Target, holo-[acyl-carrier-protein] synthase from bacteria: MPIGLGVDIITISRMRDVLETGGKVFMDKVFTPWEQQRAETHPDRVAYLAMTFAAKEAIFKTFGIGWETGVQFKEIEVRDGEHGEPIPVLTGRFAELASGRDVSRVLLSLSYDGDYAVAVATLSK

Starting nanobody: QVQLVESGGGLVQAGGSLRLSCAASGSISSILVMGWYRQAPGKERELVAAISSGGSTDYADSVKGRFTISRDNAKNTVYLQMNSLKPEDTAVYYCNFVFLRYSGGVSDFPDYWGKGTPVTVSS

Structure prediction before any mutation:
Amino acid sequence: MPIGLGVDIITISRMRDVLETGGKVFMDKVFTPWEQQRAETHPDRVAYLAMTFAAKEAIFKTFGIGWETGVQFKEIEVRDGEHGEPIPVLTGRFAELASGRDVSRVLLSLSYDGDYAVAVATLSK
Amino acid sequence: QVQLVESGGGLVQAGGSLRLSCAASGSISSILVMGWYRQAPGKERELVAAISSGGSTDYADSVKGRFTISRDNAKNTVYLQMNSLKPEDTAVYYCNFVFLRYSGGVSDFPDYWGKGTPVTVSS
């Protein structure tokens, strides 16, 4: 039974702009080394990064917390499952938060079309 | 609304040093990246140095070893220590802050630029 739901939408062009302005420093703040490397093999690097960012935001929303709580972007890593499905991996303080709420499963679905990337996340006990 | 105020520019002889600072004020949300850019006459604006809120840094190759970026998160301020200055460093220096803004279920990365502080390095 789901106990949380989150959604986020971001424009791919805004991600492109911030990658240009923030460069490596922005990349290292938001994305794990695995995600950065995976983006280089995706057909649309910027769309991949936008979806991945939206995924992290959607997951944050399911917990009802903001970035001010000290939780870091890189404590959520979005991996590929065996069939290409997005698999969130939680670490650090975020993993402790999930454990404290008896969260056993975080489901994630991503998509993009045109200039929009969207992510939906659910929490289950 | 966010305002960025640069200070510390001026005229200096080659080999000298300057320290730039840039403070953000107004409706401050989460700061992701703070950076310094420069633009010489007739040239495009280029990155000089950037620092994340977590302390990770990047530098243009032309300034590595001579310039140091640092931050004071409590004051929402970024600094650029510029040592061993060369005439080629002559430019208007701009600060830029990239924020994470979250409003109405939509994430955005607004950025703001300072007005610039001129630096002139004489021979």

The target site combines hydrophobic helix residues (Val18, Val25, Phe26, Phe53), charged neighbors (Arg14, Lys29, Glu57, Lys61) and a strand carrying Asp8, Ile9 and Ile10. Numbering is sequential along each chain, not an antibody scheme. Each step makes one or more swaps in the parent, the best nanobody so far. All structures and binding changes here are computed predictions, not observations.

Problem. In CDR3, Val98 rests against target Val18. Is valine 98 to isoleucine predicted to gain or lose affinity?

Solution. It gains, and becomes the parent. Ile98 keeps that contact and also reaches target Thr21, so the extra carbon probably fills space beside the helix.

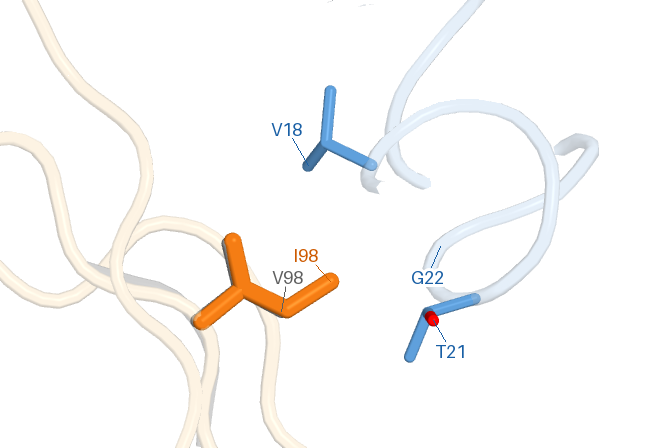
Valine 98 to isoleucine near target Val18 and Thr21, with the old side chain gray, the new one orange and the target blue. Here and below, any dashes link polar atoms that lie close in one sampled model; the discussion ignores those that don't recur across predictions.

Problem. In CDR2, Ser52 touches target Lys29, Ser53 hydrogen-bonds to it, and Asp58 lies against target Lys24. How do serine 52 to aspartate, serine 53 to valine and aspartate 58 to histidine change predicted affinity?

Solution. They lower it, so the parent stays. Asp52 adds contact with target Val25 and His58 still meets Lys24, but Val53 cannot hydrogen-bond to Lys29, a plausible cost.

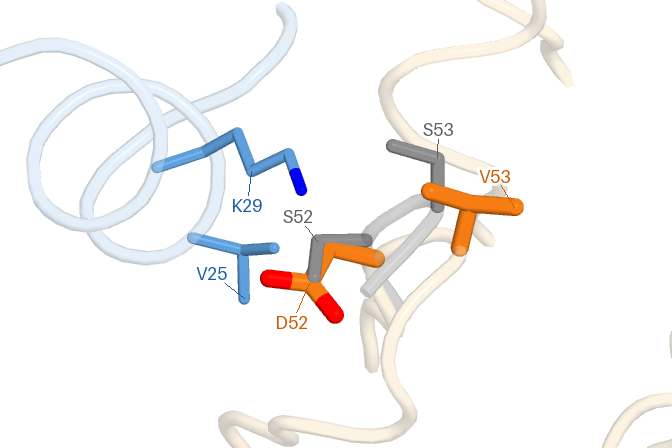
Serine 52 to aspartate and serine 53 to valine, beside target Val25 and Lys29.

Problem. Ser56 in CDR2 grazes target Val25, while Ser107 in CDR3 hydrogen-bonds to target Asp8 and the Ile9 backbone. How is modelled binding affected by serine 56 to arginine with serine 107 to tyrosine?

Solution. It weakens, and both are dropped. Arg56 forms a salt bridge with target Asp28 but approaches the positive Lys24. Tyr107 trades its strand bonds for contact with target Glu57, Lys61 and Trp67. Either swap could be responsible.

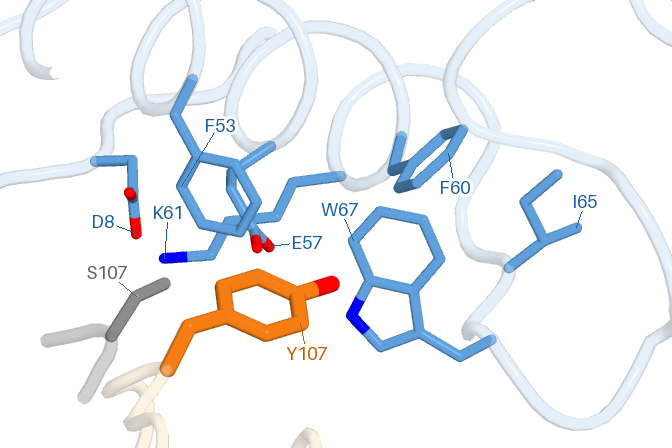
Serine 107 to tyrosine among target Asp8, Glu57, Lys61 and Trp67.

Problem. Ile98 touches target Val18 and Thr21, and Val106 brushes the target strand. Phe109 nestles among target Ile10, Met15, Val18, Phe26 and Phe53. Can isoleucine 98 to alanine, valine 106 to leucine and phenylalanine 109 to leucine be expected to help binding?

Solution. No, they are highly detrimental in the model and are discarded. No reliable pose emerges. Shrinking side chains at 98 and 109 may leave the hydrophobic patch underfilled.

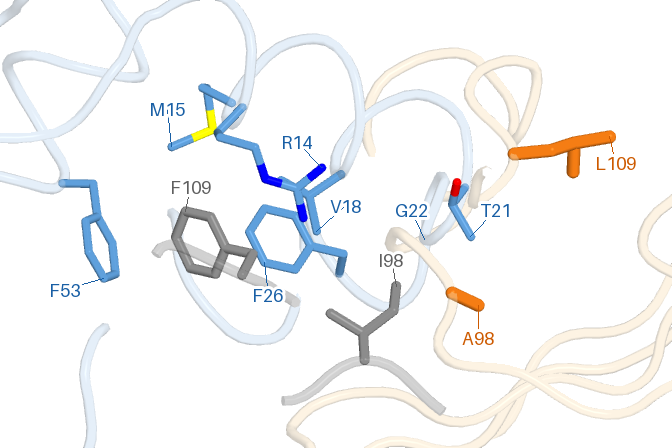
Isoleucine 98 to alanine and phenylalanine 109 to leucine, overlaid on the parent's pose near target Val18, Phe26 and Phe53.

Problem. With Phe109 in that same pocket, how does phenylalanine 109 to leucine alone look for binding?

Solution. Very poor: predicted binding deteriorates sharply, and the parent stays. The complex is too uncertain to read, but this parent seems to depend on the ring's broad contact.

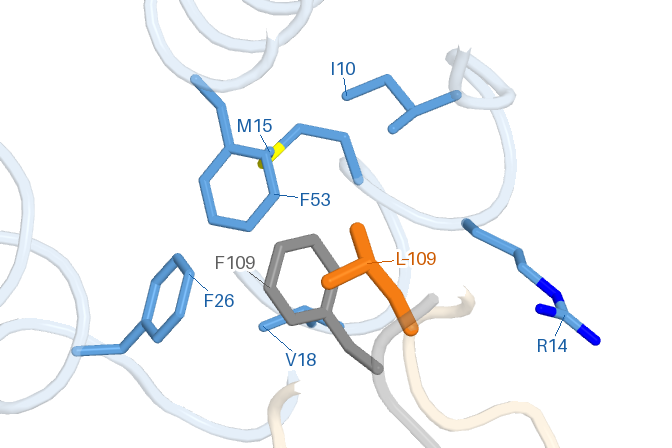
Phenylalanine 109 to leucine among target Ile10, Met15, Val18, Phe26 and Phe53.

Problem. Ser52 touches target Lys29, Ser56 skims Val25, and Phe109 occupies the pocket. Do serine 52 to asparagine, serine 56 to aspartate and phenylalanine 109 to leucine gain or lose predicted affinity?

Solution. They gain, and all enter the parent. Asn52 hydrogen-bonds to the target Val25 backbone, while Asp56 makes little contact. Leu109 retains target Val18, Phe26, Phe53 and a backbone bond to Arg14, though binder Asp108 loses its salt bridge to Arg14. Since leucine alone fares badly, the CDR2 swaps apparently compensate, perhaps through the new hydrogen bond.

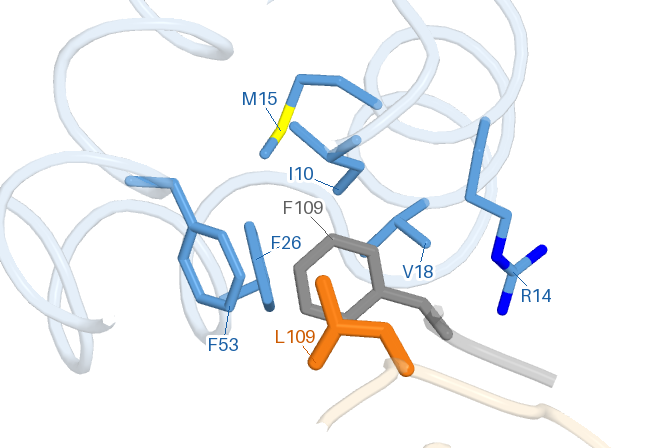
Phenylalanine 109 to leucine beside target Arg14, Val18, Phe26 and Phe53.

Problem. Ser53 hydrogen-bonds to target Lys29, and Asp111 in CDR3 forms a salt bridge with target Arg14. How do serine 53 to tyrosine and aspartate 111 to asparagine change affinity?

Solution. They are predicted to lower it, and neither is kept. Tyr53 moves to target Trp67, and Asn111 bonds to target Thr21. Binder Asp108 regains Arg14, so losing the Lys29 bond may matter more.

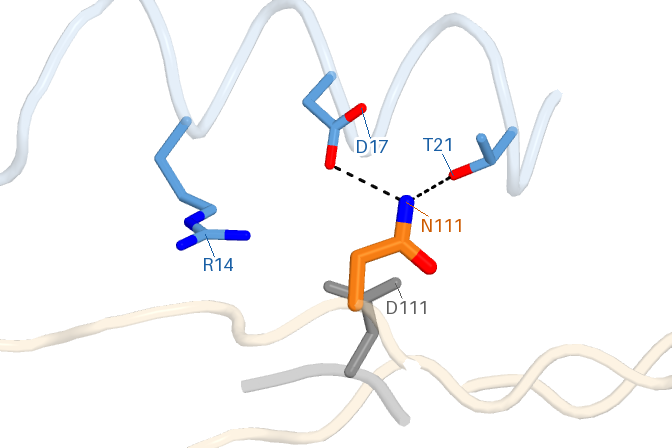
Aspartate 111 to asparagine near target Arg14, Asp17 and Thr21.

Problem. Asn52 bonds to the target Val25 backbone, Leu109 sits in the pocket, and Pro110 grazes target Arg14. How is modelled binding affected by asparagine 52 to leucine, leucine 109 to glutamate and proline 110 to aspartate?

Solution. It falls steeply, with no dependable pose, and the parent stands. Burying a charge at 109 and removing the amide at 52 are both plausible penalties.

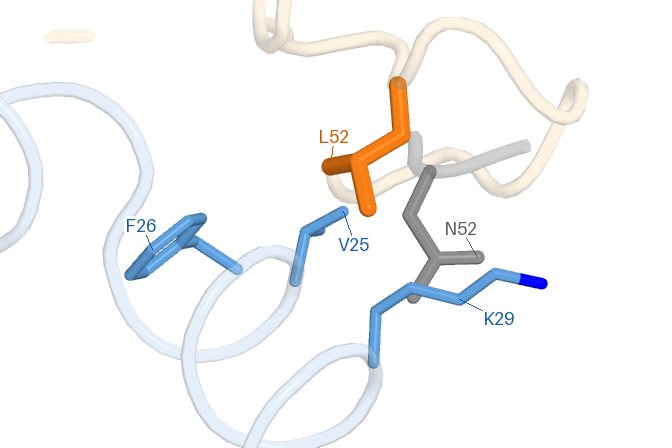
Asparagine 52 to leucine beside target Val25, Phe26 and Lys29.

Problem. Asn52 holds target Val25, Leu100 in CDR3 touches target Trp67 and Phe73, and Asp111 pairs with Arg14. Can asparagine 52 to methionine, leucine 100 to tryptophan and aspartate 111 to tryptophan be regarded as beneficial?

Solution. No, predicted binding is far worse, and they are discarded. The model cannot place the nanobody convincingly. Crowding and lost polar bonds are possible causes.

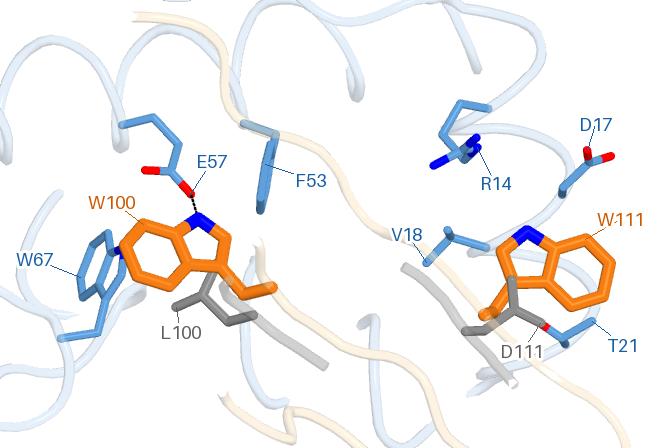
Leucine 100 to tryptophan and aspartate 111 to tryptophan, with target Arg14, Thr21, Phe53 and Trp67.

Problem. Asn52 bonds to target Val25, and Tyr102 in CDR3 leans on target Lys61. How does asparagine 52 to leucine with tyrosine 102 to tryptophan look?

Solution. Very poor for modelled binding, so the parent stays. Trp102 shifts to target Ile65 and Gly66. Leu52 still touches Val25 and Lys29 but cannot make the hydrogen bond, and binder Ser53 loses its bond too. Packing alone may not secure CDR2.

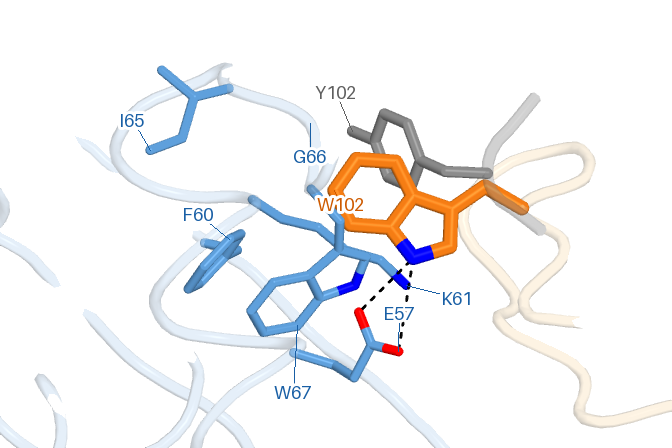
Tyrosine 102 to tryptophan near target Lys61, Ile65 and Gly66.

Problem. Ser107 hydrogen-bonds to target Asp8. Does serine 107 to aspartate gain or lose predicted affinity?

Solution. Neither appreciably, and it is not kept. Asp107 gives up the bond and only brushes target Arg14, while binder Asp108 nears the negative Asp8 and Glu57 of the target. The contacts do not explain this tolerance.

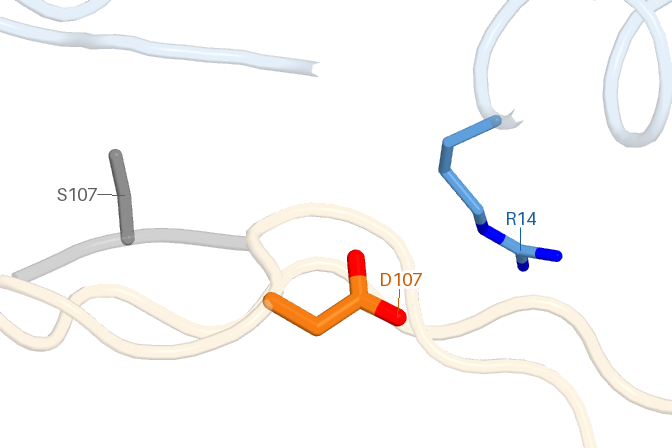
Serine 107 to aspartate near target Arg14, with the parent overlaid on the variant's pose.

Problem. Asp56 skims target Val25 and Asp28, Ile98 meets Val18 and Thr21, and Tyr102 meets Lys61. How do aspartate 56 to histidine, isoleucine 98 to leucine and tyrosine 102 to isoleucine change predicted affinity?

Solution. They lower it and are dropped. His56 remains peripheral, and Leu98 exchanges target Thr21 for Phe26. Ile102 leaves Lys61 and scarcely reaches anything else, which may contribute.

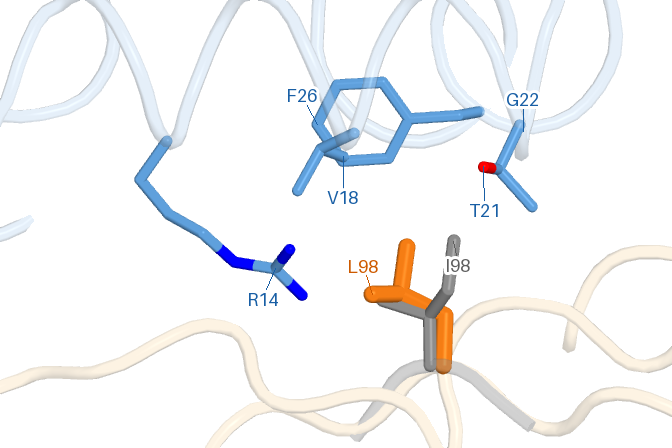
Isoleucine 98 to leucine among target Val18, Thr21 and Phe26.

Problem. Asn52 fits against target Val25 and Lys29. How is modelled binding affected by asparagine 52 to arginine alone?

Solution. It drops sharply, with no trustworthy pose, so asparagine stays. A long, positive side chain probably suits neither the space nor the neighboring lysine.

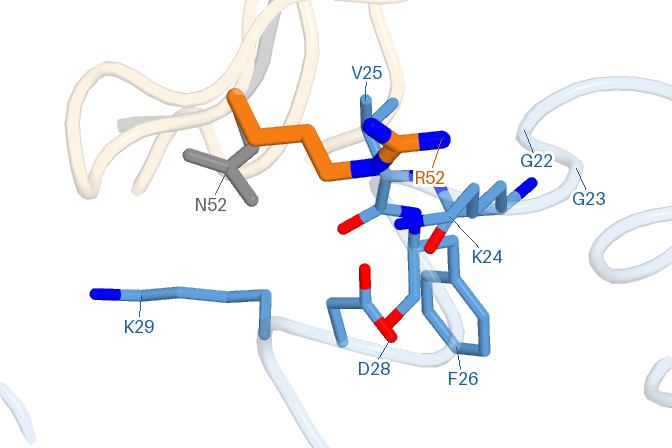
Asparagine 52 to arginine, overlaid on the parent's pose beside target Val25 and Lys29.

Problem. Asp111 pairs with target Arg14. Can aspartate 111 to asparagine alone be expected to benefit binding?

Solution. No, it is essentially inconsequential in the model, and the parent stays. Asn111 hydrogen-bonds to target Asp17 and Thr21 while binder Asp108 takes over Arg14, probably an even trade. This points to Tyr53 as the liability in the earlier pairing.

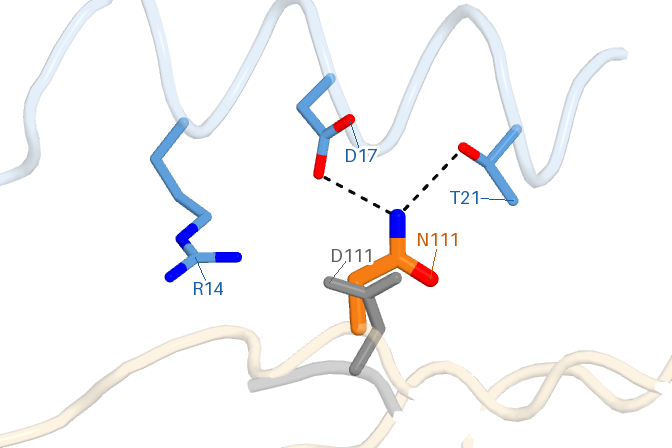
Aspartate 111 to asparagine with target Arg14, Asp17 and Thr21.

Problem. Gly54 in CDR2 grazes target Lys29, and Tyr102 rests on target Lys61. How does glycine 54 to asparagine with tyrosine 102 to threonine look?

Solution. Promising: predicted binding improves, giving a new parent. Asn54 hydrogen-bonds to Lys29, and Thr102 to target Glu57. Compact polar groups seem to suit these charged neighbors, though neither swap is tested alone.

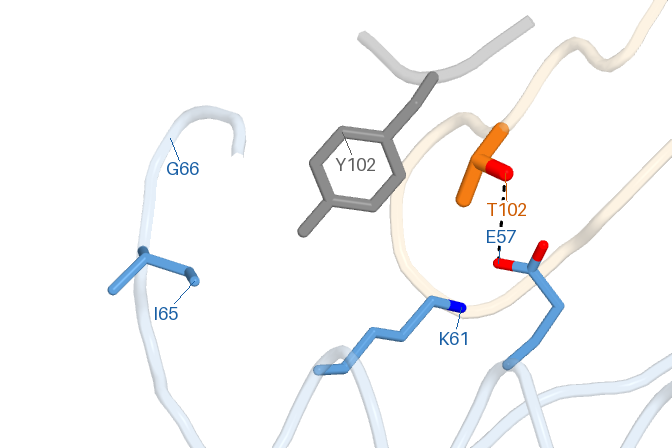
Tyrosine 102 to threonine near target Glu57 and Lys61.

Problem. Val33 in CDR1 contacts target Val25 and Phe26, and Ser53 bonds to Lys29. Do valine 33 to methionine and serine 53 to lysine gain or lose predicted affinity?

Solution. They lose heavily and are discarded. Met33 exchanges target Phe26 for Gly22. Lys53 forfeits the hydrogen bond and may be repelled by Lys29.

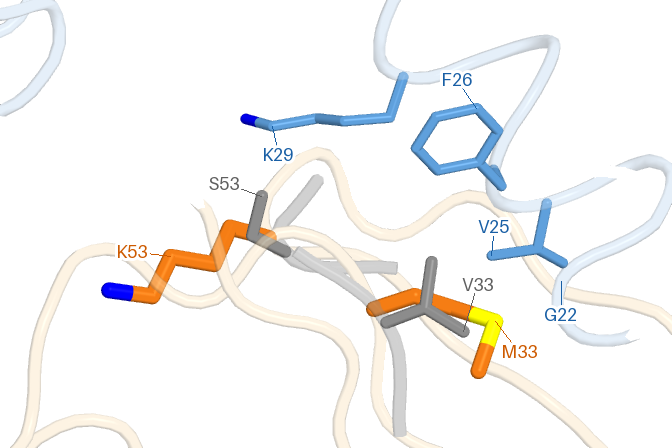
Valine 33 to methionine and serine 53 to lysine, beside target Gly22, Val25, Phe26 and Lys29.

The best design carries Asn52, Asn54, Asp56, Ile98, Thr102 and Leu109. It has a confidently modelled interface and is predicted to bind far better than the start.

Final nanobody: QVQLVESGGGLVQAGGSLRLSCAASGSISSILVMGWYRQAPGKERELVAAINSNGDTDYADSVKGRFTISRDNAKNTVYLQMNSLKPEDTAVYYCNFIFLRTSGGVSDLPDYWGKGTPVTVSS

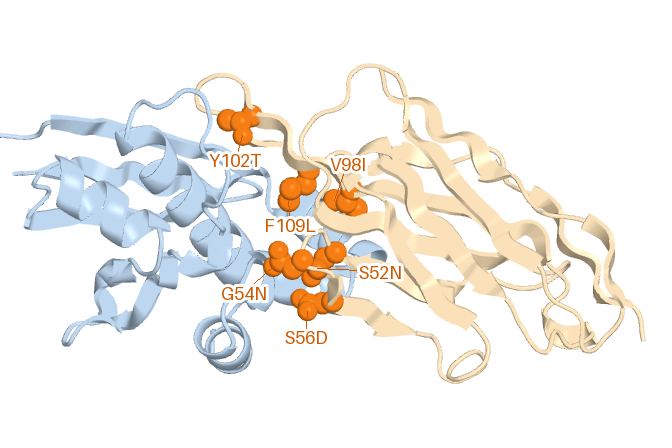
The final complex, with the target pale blue, the nanobody pale orange and changed side chains as orange spheres.

The predictions favor a hydrophobic center, with binder Val33, Ile98, Leu100 and Leu109 covering target Val18, Val25, Phe26 and Phe53. Leucine at 109 succeeds only alongside the CDR2 swaps.

Around that center they favor compact polar side chains: binder Asn52 for the target Val25 backbone, Ser53 and Asn54 for Lys29, and Thr102 for Glu57. The CDR3 backbone also bonds to target Ile9, Arg14 and Lys61. Binder positions 107 and 111 are more forgiving, accepting aspartate and asparagine respectively.

The clearest thing to avoid is arginine at 52. Hydrophobic residues at 52, replacements for Ser53, glutamate at 109 and added tryptophans also accompany predicted losses, though only in combination with other swaps.